Antibody edits against a bacterial cyclic nucleotide-binding domain-containing protein

Target sequence: MRNQDLFNQLEENRSFAAGQTIFQEGEPGDNLYIVMEGEVDILMGGGHILETVGAGGILGELALVDDKPRSATATARTDCVLAPVSRTHFLALVRLTPSFAIQVMRVMAERLRRTTNQLRD

Starting antibody Fv: VH: EVQLVQSGAEVKEPGSSVKVSCKASGGNLREEAISWVRQAPGQGLEWMGVILLEYDFINYAQKFQGRVTITADESTTTVYMELSSLRSDDTALYYCARDNGYYDDDGRPYTAFDPWGQGTLVTVSS VL: AIRMTQSPSSLSASVGDRVTITCRASQSITSDLNWYQQKPGKAPKVLIYGASNLHSGVPSRFSGSGSGTDFTLTISRLQPEDFATYYCQQSFSLPLSFGGGTKVEIK

Folding the sequences together gives this model.
Amino acid sequence: MRNQDLFNQLEENRSFAAGQTIFQEGEPGDNLYIVMEGEVDILMGGGHILETVGAGGILGELALVDDKPRSATATARTDCVLAPVSRTHFLALVRLTPSFAIQVMRVMAERLRRTTNQLRD
Amino acid sequence: EVQLVQSGAEVKEPGSSVKVSCKASGGNLREEAISWVRQAPGQGLEWMGVILLEYDFINYAQKFQGRVTITADESTTTVYMELSSLRSDDTALYYCARDNGYYDDDGRPYTAFDPWGQGTLVTVSS
Amino acid sequence: AIRMTQSPSSLSASVGDRVTITCRASQSITSDLNWYQQKPGKAPKVLIYGASNLHSGVPSRFSGSGSGTDFTLTISRLQPEDFATYYCQQSFSLPLSFGGGTKVEIK
């Protein structure tokens, strides 16, 4: 099942043009984004691309586990359409549709595995 | 233990609004998820929306977006559903229902509607 | 939105019959499928949650099975009090949605 199908009732989608910043490292944030269309680069300090996230991918997911500042910068690589999911909205969906939480956790696990593999290289 | 008691039947004219109440007793309204479901005469069940105060969360089915408003009053433990711009095909029995949590033997979580209110008949005259 | 297709829309059966009602989801809902019973003039009541879990106080002649897109409610020995309308409902994603219902009538 696709992540986009889980989030069909999400908050209004947001569009970003290629090169546009979605969020910056160090800024506050309480939401994640689901990539509906396009690609997003995740950058660490110094502008190094840690990961590129395509349609169906999730970014900013650490906002679901704590209220710490953004740990990386997210920049649109292409024109993008993103679906925002706030922390409180996510908790409500976990309460109402708990299989949603399992699917988000699977996506997070897959992302962690990809990130871990990149650090080895 | 949680009981849902709804307001009485209403007869409304086209173009007007109706506000149906659902008093929840025996539970903590802030932690309860209350949905509204309607049933036109001789027809099936149709989910309208949900409110969950704990997370300031409200969600409406697209069909009713712009016409339905779900609110709650914690001091009276009452949830309200208001439907505006009424039409004759809005004639239906309107239920509130709690979206309750369950676990299977493996600890996997599920939800289902339990209990339901007794229903409120709204008749929109033609 | 996930469409729930329930069949048959109605059926006639005798006391003692085995009755089978099916429900199909337009996409996988894992096991997040509930069954409700509604008698005339009454609110629905939950029979089964999570495809196969019998709600407290529901007689064991009711059973549910399925996962993914195809689900079945079975009444093994129909009783007089089982003549009612039955609804499936998915609880996997918002908006929540119901099947069209199956009216079980006395033959």
């Amino acid at each position: 099942m696709r992540n986009q199908d889980l989030f069909n009732q999400l908050e209004e989608n947001r569009s970003f043009a290629a090169g546009q910043t979605i969020f910056q490292e160090g800024e506050p944030g309480d939401n994640l984004y689901i990539v509906m269309e396009g690609e997003v680069d995740i950058l660490m300090g110094g502008g190094h691309i840690l990961e590129t996230v395509g349609a169906g991918g999730i970014l900013g997911e650490l906002a679901l586990v704590d209220d710490k500042p953004r740990s990386a910068t997210a920049t649109a690589r292409t024109d993008c359409v993103l679906a925002p999911v706030s922390r409180t909205h996510f908790l409500a969906l976990v309460r109402l549709t708990p299989s949603f939480a399992i699917q988000v956790m699977r996506v997070m696990a897959e992302r962690l595995r990809r990130t871990t593999n990149q650090l080895r290289d | 233990e949680v009981q849902l008691v709804q307001s009485g039947a209403e007869v409304k004219e086209p173009g007007s609004s109706v506000k149906v109440s659902c008093k929840a007793s025996g539970g903590n309204l802030r932690e309860e998820a209350i949905s509204w479901v309607r049933q036109a005469p001789g027809q099936g069940l149709e989910w309208m929306g949900v409110i969950l105060l704990e997370y300031d969360f409200i969600n409406y089915a697209q069909k009713f977006q712009g016409r339905v408003t779900i609110t709650a009053d914690e001091s009276t433990t009452t949830v309200y559903m208001e439907l505006s711009s009424l039409r004759s095909d809005d004639t239906a029995l309107y239920y509130c229902a709690r979206d309750n949590g369950y676990y299977d033997d493996d600890g996997r979580p599920y939800t289902a509607f339990d209990p339901w209110g007794q229903g409120t008949l709204v008749t929109v005259s033609s | 939105a996930i469409r729930m297709t329930q069949s048959p829309s109605s059926l006639s059966a005798s006391v003692g019959d085995r009755v089978t009602i099916t429900c199909r989801a337009s996409q996988s809902i894992t096991s997040d499928l509930n069954w409700y019973q509604q008698k005339p003039g009454k609110a629905p009541k939950v029979l089964i949650y999570g495809a196969s879990n019998l709600h407290s106080g529901v007689p064991s002649r009711f059973s549910g099975s399925g996962s993914g897109t195809d689900f079945t409610l079975t009444i093994s020995r129909l009783q007089p009090e089982d003549f009612a309308t039955y609804y499936c409902q998915q609880s996997f994603s918002l908006p929540l949605s119901f099947g069209g219902g199956t009216k079980v009538e006395i033959k």

The site on this cyclic nucleotide-binding domain-containing protein is mostly helical. It centers on a nonpolar patch of Ala92, Leu93, Leu96 and Pro98, bordered by Arg95, Ser99 and the N-terminal segment. Target residues have no prefix, while H: and L: mark the antibody's heavy and light chains, each numbered sequentially.

All structures and effects on binding here are computed, not measured. Each candidate is made from and compared with the template, the best design so far.

Problem: What does H:Leu52→Pro do in CDR-H2?

Solution: The candidate ranks about the same, so the template stays. Leucine lies against Ala92 and Arg95, whereas proline touches Leu96, perhaps an even exchange.

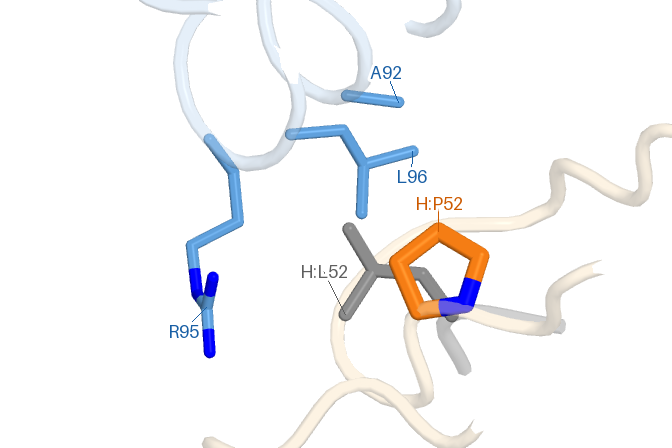
H:Leu52→Pro, with the old side chain gray, the new one orange, and target Ala92, Arg95 and Leu96 blue. Throughout, dashed lines are the polar contacts of just the one model drawn; the text counts only contacts that most of the models share.

Problem: How does H:Gly101→Gln/H:Pro109→Asp/H:Thr111→Val fare in CDR-H3?

Solution: It scores above the template and replaces it. Glutamine reaches Arg95, where glycine has no lasting contact, and aspartate stays against Pro98. Valine gives up threonine's hydrogen bond to the Leu96 backbone but still meets Leu96 and Pro98, plausible partners for a nonpolar side chain. No single edit can be credited.

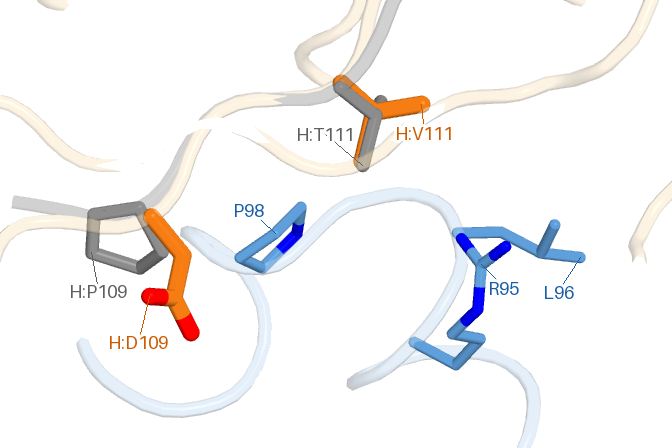
H:Thr111→Val and H:Pro109→Asp with Arg95, Leu96 and Pro98.

Problem: What follows from L:Leu94→His in CDR-L3?

Solution: The predicted effect is negative, and leucine stays. Leucine contacts Asn8, Leu93 and Thr97; histidine meets Phe7, Leu96 and Thr97 and forms backbone hydrogen bonds with Leu6 and Phe7. The hydrogen bond from H:Arg108 to Ser99 disappears. A polar ring may fit this largely nonpolar spot poorly.

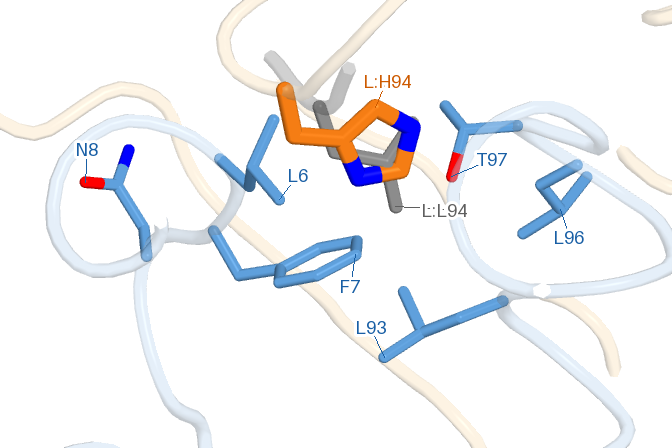
L:Leu94→His with Leu6, Phe7, Asn8, Leu93, Leu96 and Thr97.

Problem: How does H:Asp109→Ala compare?

Solution: It scores level with the template and is not kept. Both residues rest on Pro98, suggesting that the charge is dispensable.

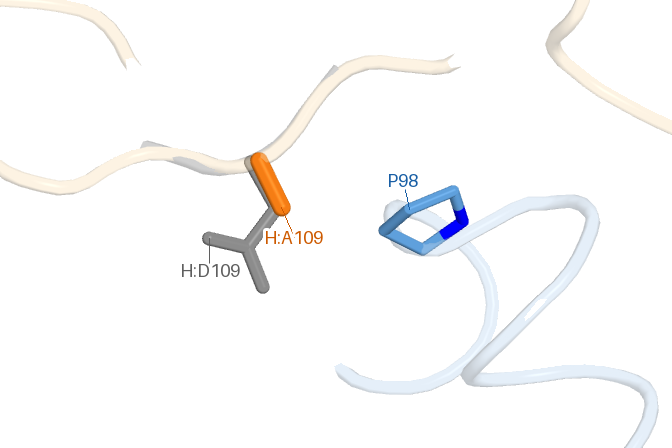
H:Asp109→Ala beside Pro98.

Problem: What is the effect of H:Leu52→Phe/H:Phe57→Tyr/H:Arg108→Tyr?

Solution: This is a poorer predicted binder and is set aside. H:Phe52 keeps leucine's partners, Ala92, Arg95 and Leu96, but H:Tyr57 loses Leu10, and H:Tyr108 lacks arginine's hydrogen bond to Ser99. That missing bond is a plausible cause, though the edits are not separated here.

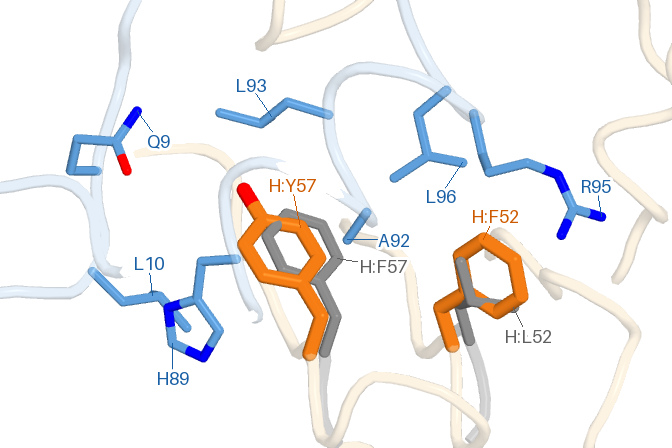
H:Phe57→Tyr and H:Leu52→Phe with Leu10, His89, Ala92, Arg95 and Leu96.

Problem: Where does H:Tyr55→Trp/H:Phe57→Leu/L:Gln27→Tyr rank?

Solution: It ranks alongside the template, which stays. Tryptophan covers Thr88, Leu91 and Ala92 as tyrosine does. H:Leu57 keeps Leu10, His89 and Ala92 but loses Leu96, and the light-chain residue shifts from Met1 to Leu6. New hydrogen bonds elsewhere, to Asn8, Gln9 and His89, bring no net gain.

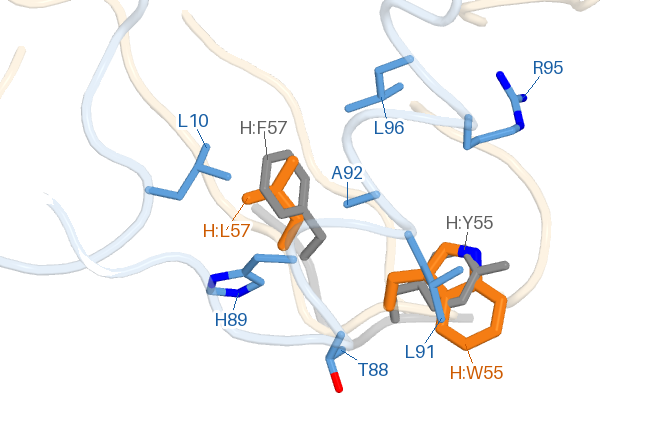
H:Phe57→Leu and H:Tyr55→Trp with Leu10, Thr88, His89, Leu91, Ala92 and Leu96.

Problem: What does L:Ser28→Ala do in CDR-L1?

Solution: The predicted effect is neutral, and serine stays. Serine has no stable target contact and alanine only grazes Met1, so the position appears peripheral.

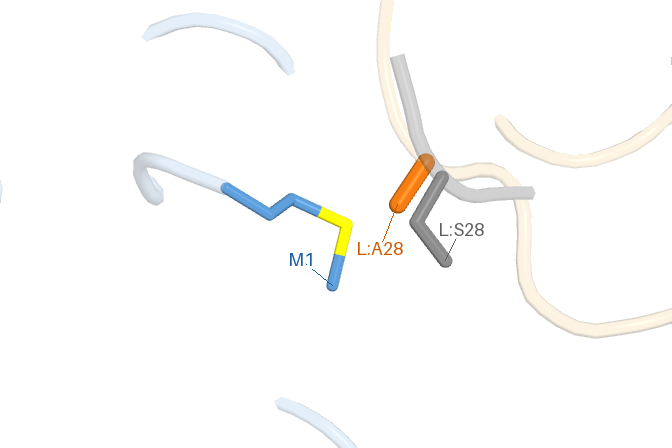
L:Ser28→Ala near Met1.

Problem: How does H:Phe57→Tyr fare alone?

Solution: Its rank is essentially unchanged, and it is not adopted. The ring still meets His89, Ala92 and Leu96, though no longer Leu10. This points to heavy positions 52 or 108 as the likelier source of the earlier combined loss.

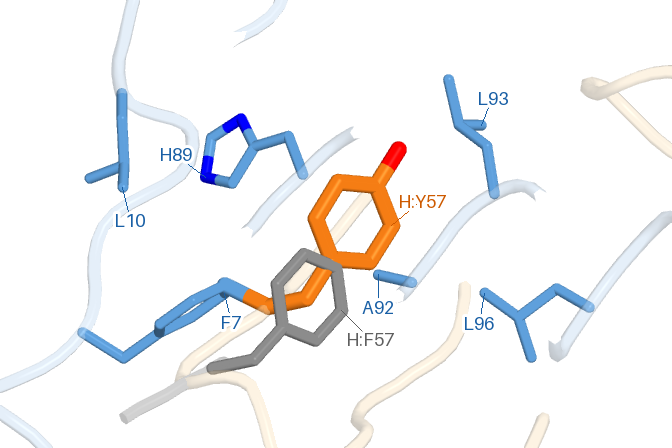
H:Phe57→Tyr with Leu10, His89, Ala92 and Leu96.

Problem: What follows from L:Leu94→Tyr?

Solution: The candidate is expected to be a weaker binder and is dropped. Tyrosine keeps Leu93 and Thr97 and trades Asn8 for Leu96. Meanwhile H:Val50 loses Leu96, H:Leu52 loses Ala92, and the hydrogen bonds to Arg95 rearrange. As with histidine, a ring here seems to disturb heavy-chain contacts.

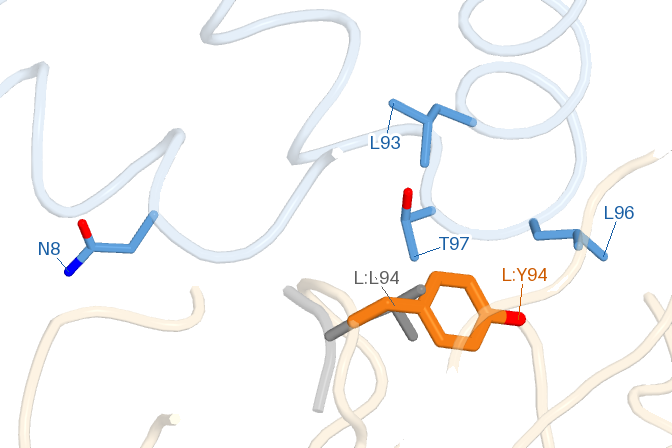
L:Leu94→Tyr with Asn8, Leu93, Leu96 and Thr97.

Problem: How does H:Leu52→Met/L:Gln27→Tyr/L:Pro95→Thr compare?

Solution: It scores below the template, which stands. Methionine retains Ala92, Arg95 and Leu96, tyrosine retains Met1, and neither residue at light position 95 has a steady target contact. H:Arg108 again loses its bond to Ser99, which may contribute, but the responsible edit is unclear.

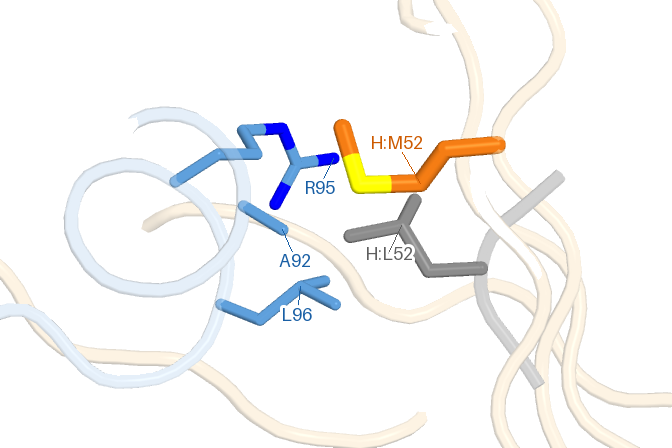
H:Leu52→Met with Ala92, Arg95 and Leu96.

Problem: What is the effect of H:Asn59→Leu in CDR-H2?

Solution: This is a better predicted binder and becomes the template. Asparagine only brushes Asn8 and Leu10, while leucine settles against Leu6, Gln9 and Leu10. Nearby, H:Tyr60 gains a backbone hydrogen bond to Gln9, and Leu93 passes from L:Leu94 to H:Phe57. A nonpolar side chain probably suits the leucines of the N-terminal helix better than an amide.

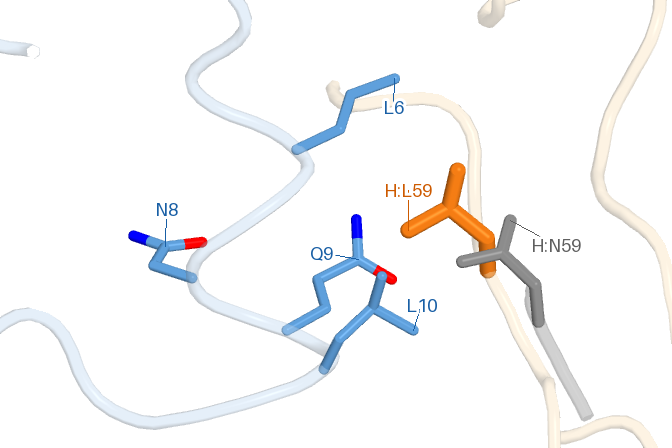
H:Asn59→Leu with Leu6, Asn8, Gln9 and Leu10.

Problem: What does H:Asp109→Ala do on this template?

Solution: It again ranks about the same, and aspartate remains. The Pro98 contact persists, while H:Gln101 gains a hydrogen bond to the Arg95 backbone and H:Tyr60 loses its packing against Gln9.

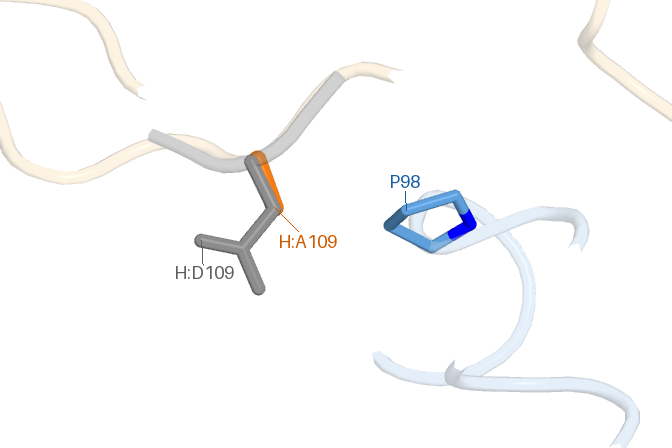
H:Asp109→Ala next to Pro98.

Problem: Where does H:Asp109→Asn rank?

Solution: It scores on a par with the template and is not kept. The neutral amide also lies against Pro98, again suggesting that charge matters little here. Arg95 changes partners, gaining a salt bridge with H:Glu54, without net benefit.

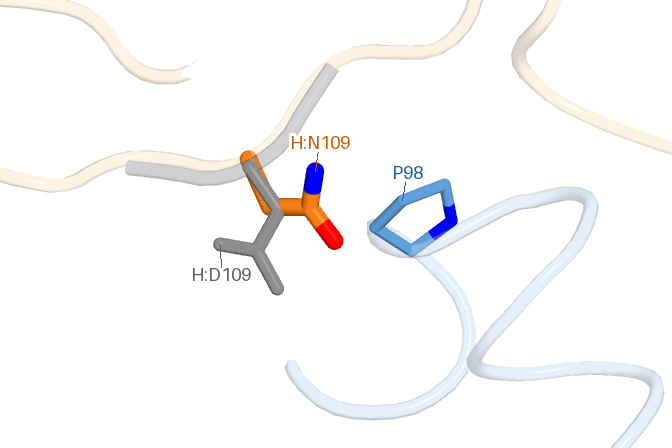
H:Asp109→Asn beside Pro98.

Problem: How does H:Asp99→His fare in CDR-H3?

Solution: The predicted effect is positive, and the edit is carried forward. Histidine keeps the Leu96 contact but loses aspartate's backbone hydrogen bond to Arg95. That arginine instead forms a backbone hydrogen bond with H:Glu31 and a salt bridge with H:Glu54. L:Ala1 gains a backbone bond to Asp5, while some contacts with Gln9 and Leu10 lapse. The previous candidate shows a similar Arg95 rearrangement without improving, so removing a charge beside Leu96 may matter more.

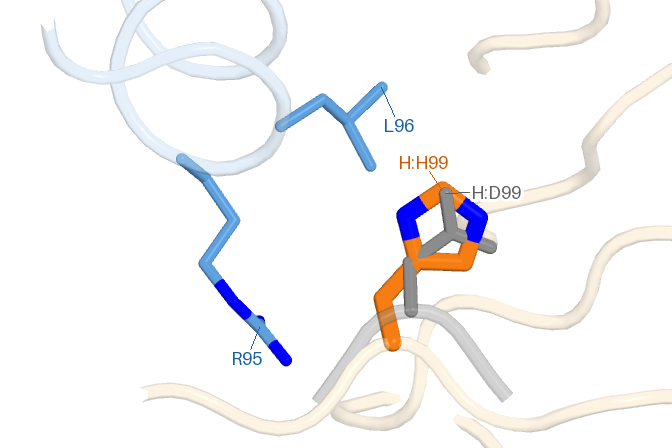
H:Asp99→His with Arg95 and Leu96.

Problem: What follows from H:Leu52→Met alone?

Solution: It ranks worse, so leucine stays. Both residues touch Ala92, Arg95 and Leu96, so the direct contacts do not explain the result. Losing the H:Glu54 salt bridge to Arg95 and light-chain contacts with Asp5 and Leu6 may outweigh gains at Gln9, Leu10 and His89.

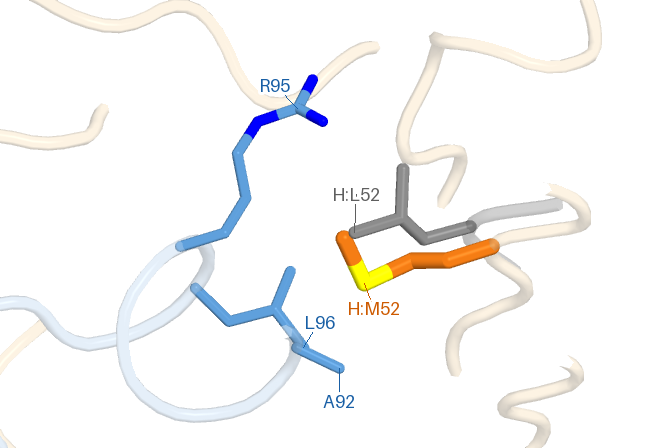
H:Leu52→Met beside Ala92, Arg95 and Leu96.

The best design carries H:Asn59→Leu/H:Asp99→His/H:Gly101→Gln/H:Pro109→Asp/H:Thr111→Val. It ranks far better than the start, and its interface is predicted with confidence.

Final sequence: VH: EVQLVQSGAEVKEPGSSVKVSCKASGGNLREEAISWVRQAPGQGLEWMGVILLEYDFILYAQKFQGRVTITADESTTTVYMELSSLRSDDTALYYCARHNQYYDDDGRDYVAFDPWGQGTLVTVSS VL: AIRMTQSPSSLSASVGDRVTITCRASQSITSDLNWYQQKPGKAPKVLIYGASNLHSGVPSRFSGSGSGTDFTLTISRLQPEDFATYYCQQSFSLPLSFGGGTKVEIK

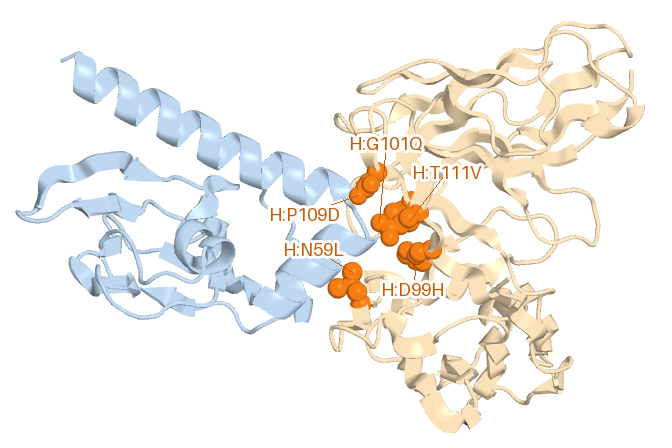
The final complex, with the target pale blue, the binder pale orange and the changed side chains as orange spheres.

The predictions favor nonpolar and aromatic cover from Thr88 to Pro98, supplied by H:Val50, H:Leu52, H:Tyr55, H:Phe57 and H:Val111, with histidine preferred to aspartate at H:99 beside Leu96. They also favor leucine at H:59 and L:94, facing the N-terminal helix. Polar partners line the border: H:Glu31 and H:Glu54 for Arg95, and H:Arg108 and L:Asp32 for Ser99. H:Gln101 and H:Val111 are supported only as part of a group, while H:109 accepts aspartate, alanine or asparagine. The predictions disfavor histidine or tyrosine at L:94, methionine at H:52 and, less certainly, edits that separate H:Arg108 from Ser99.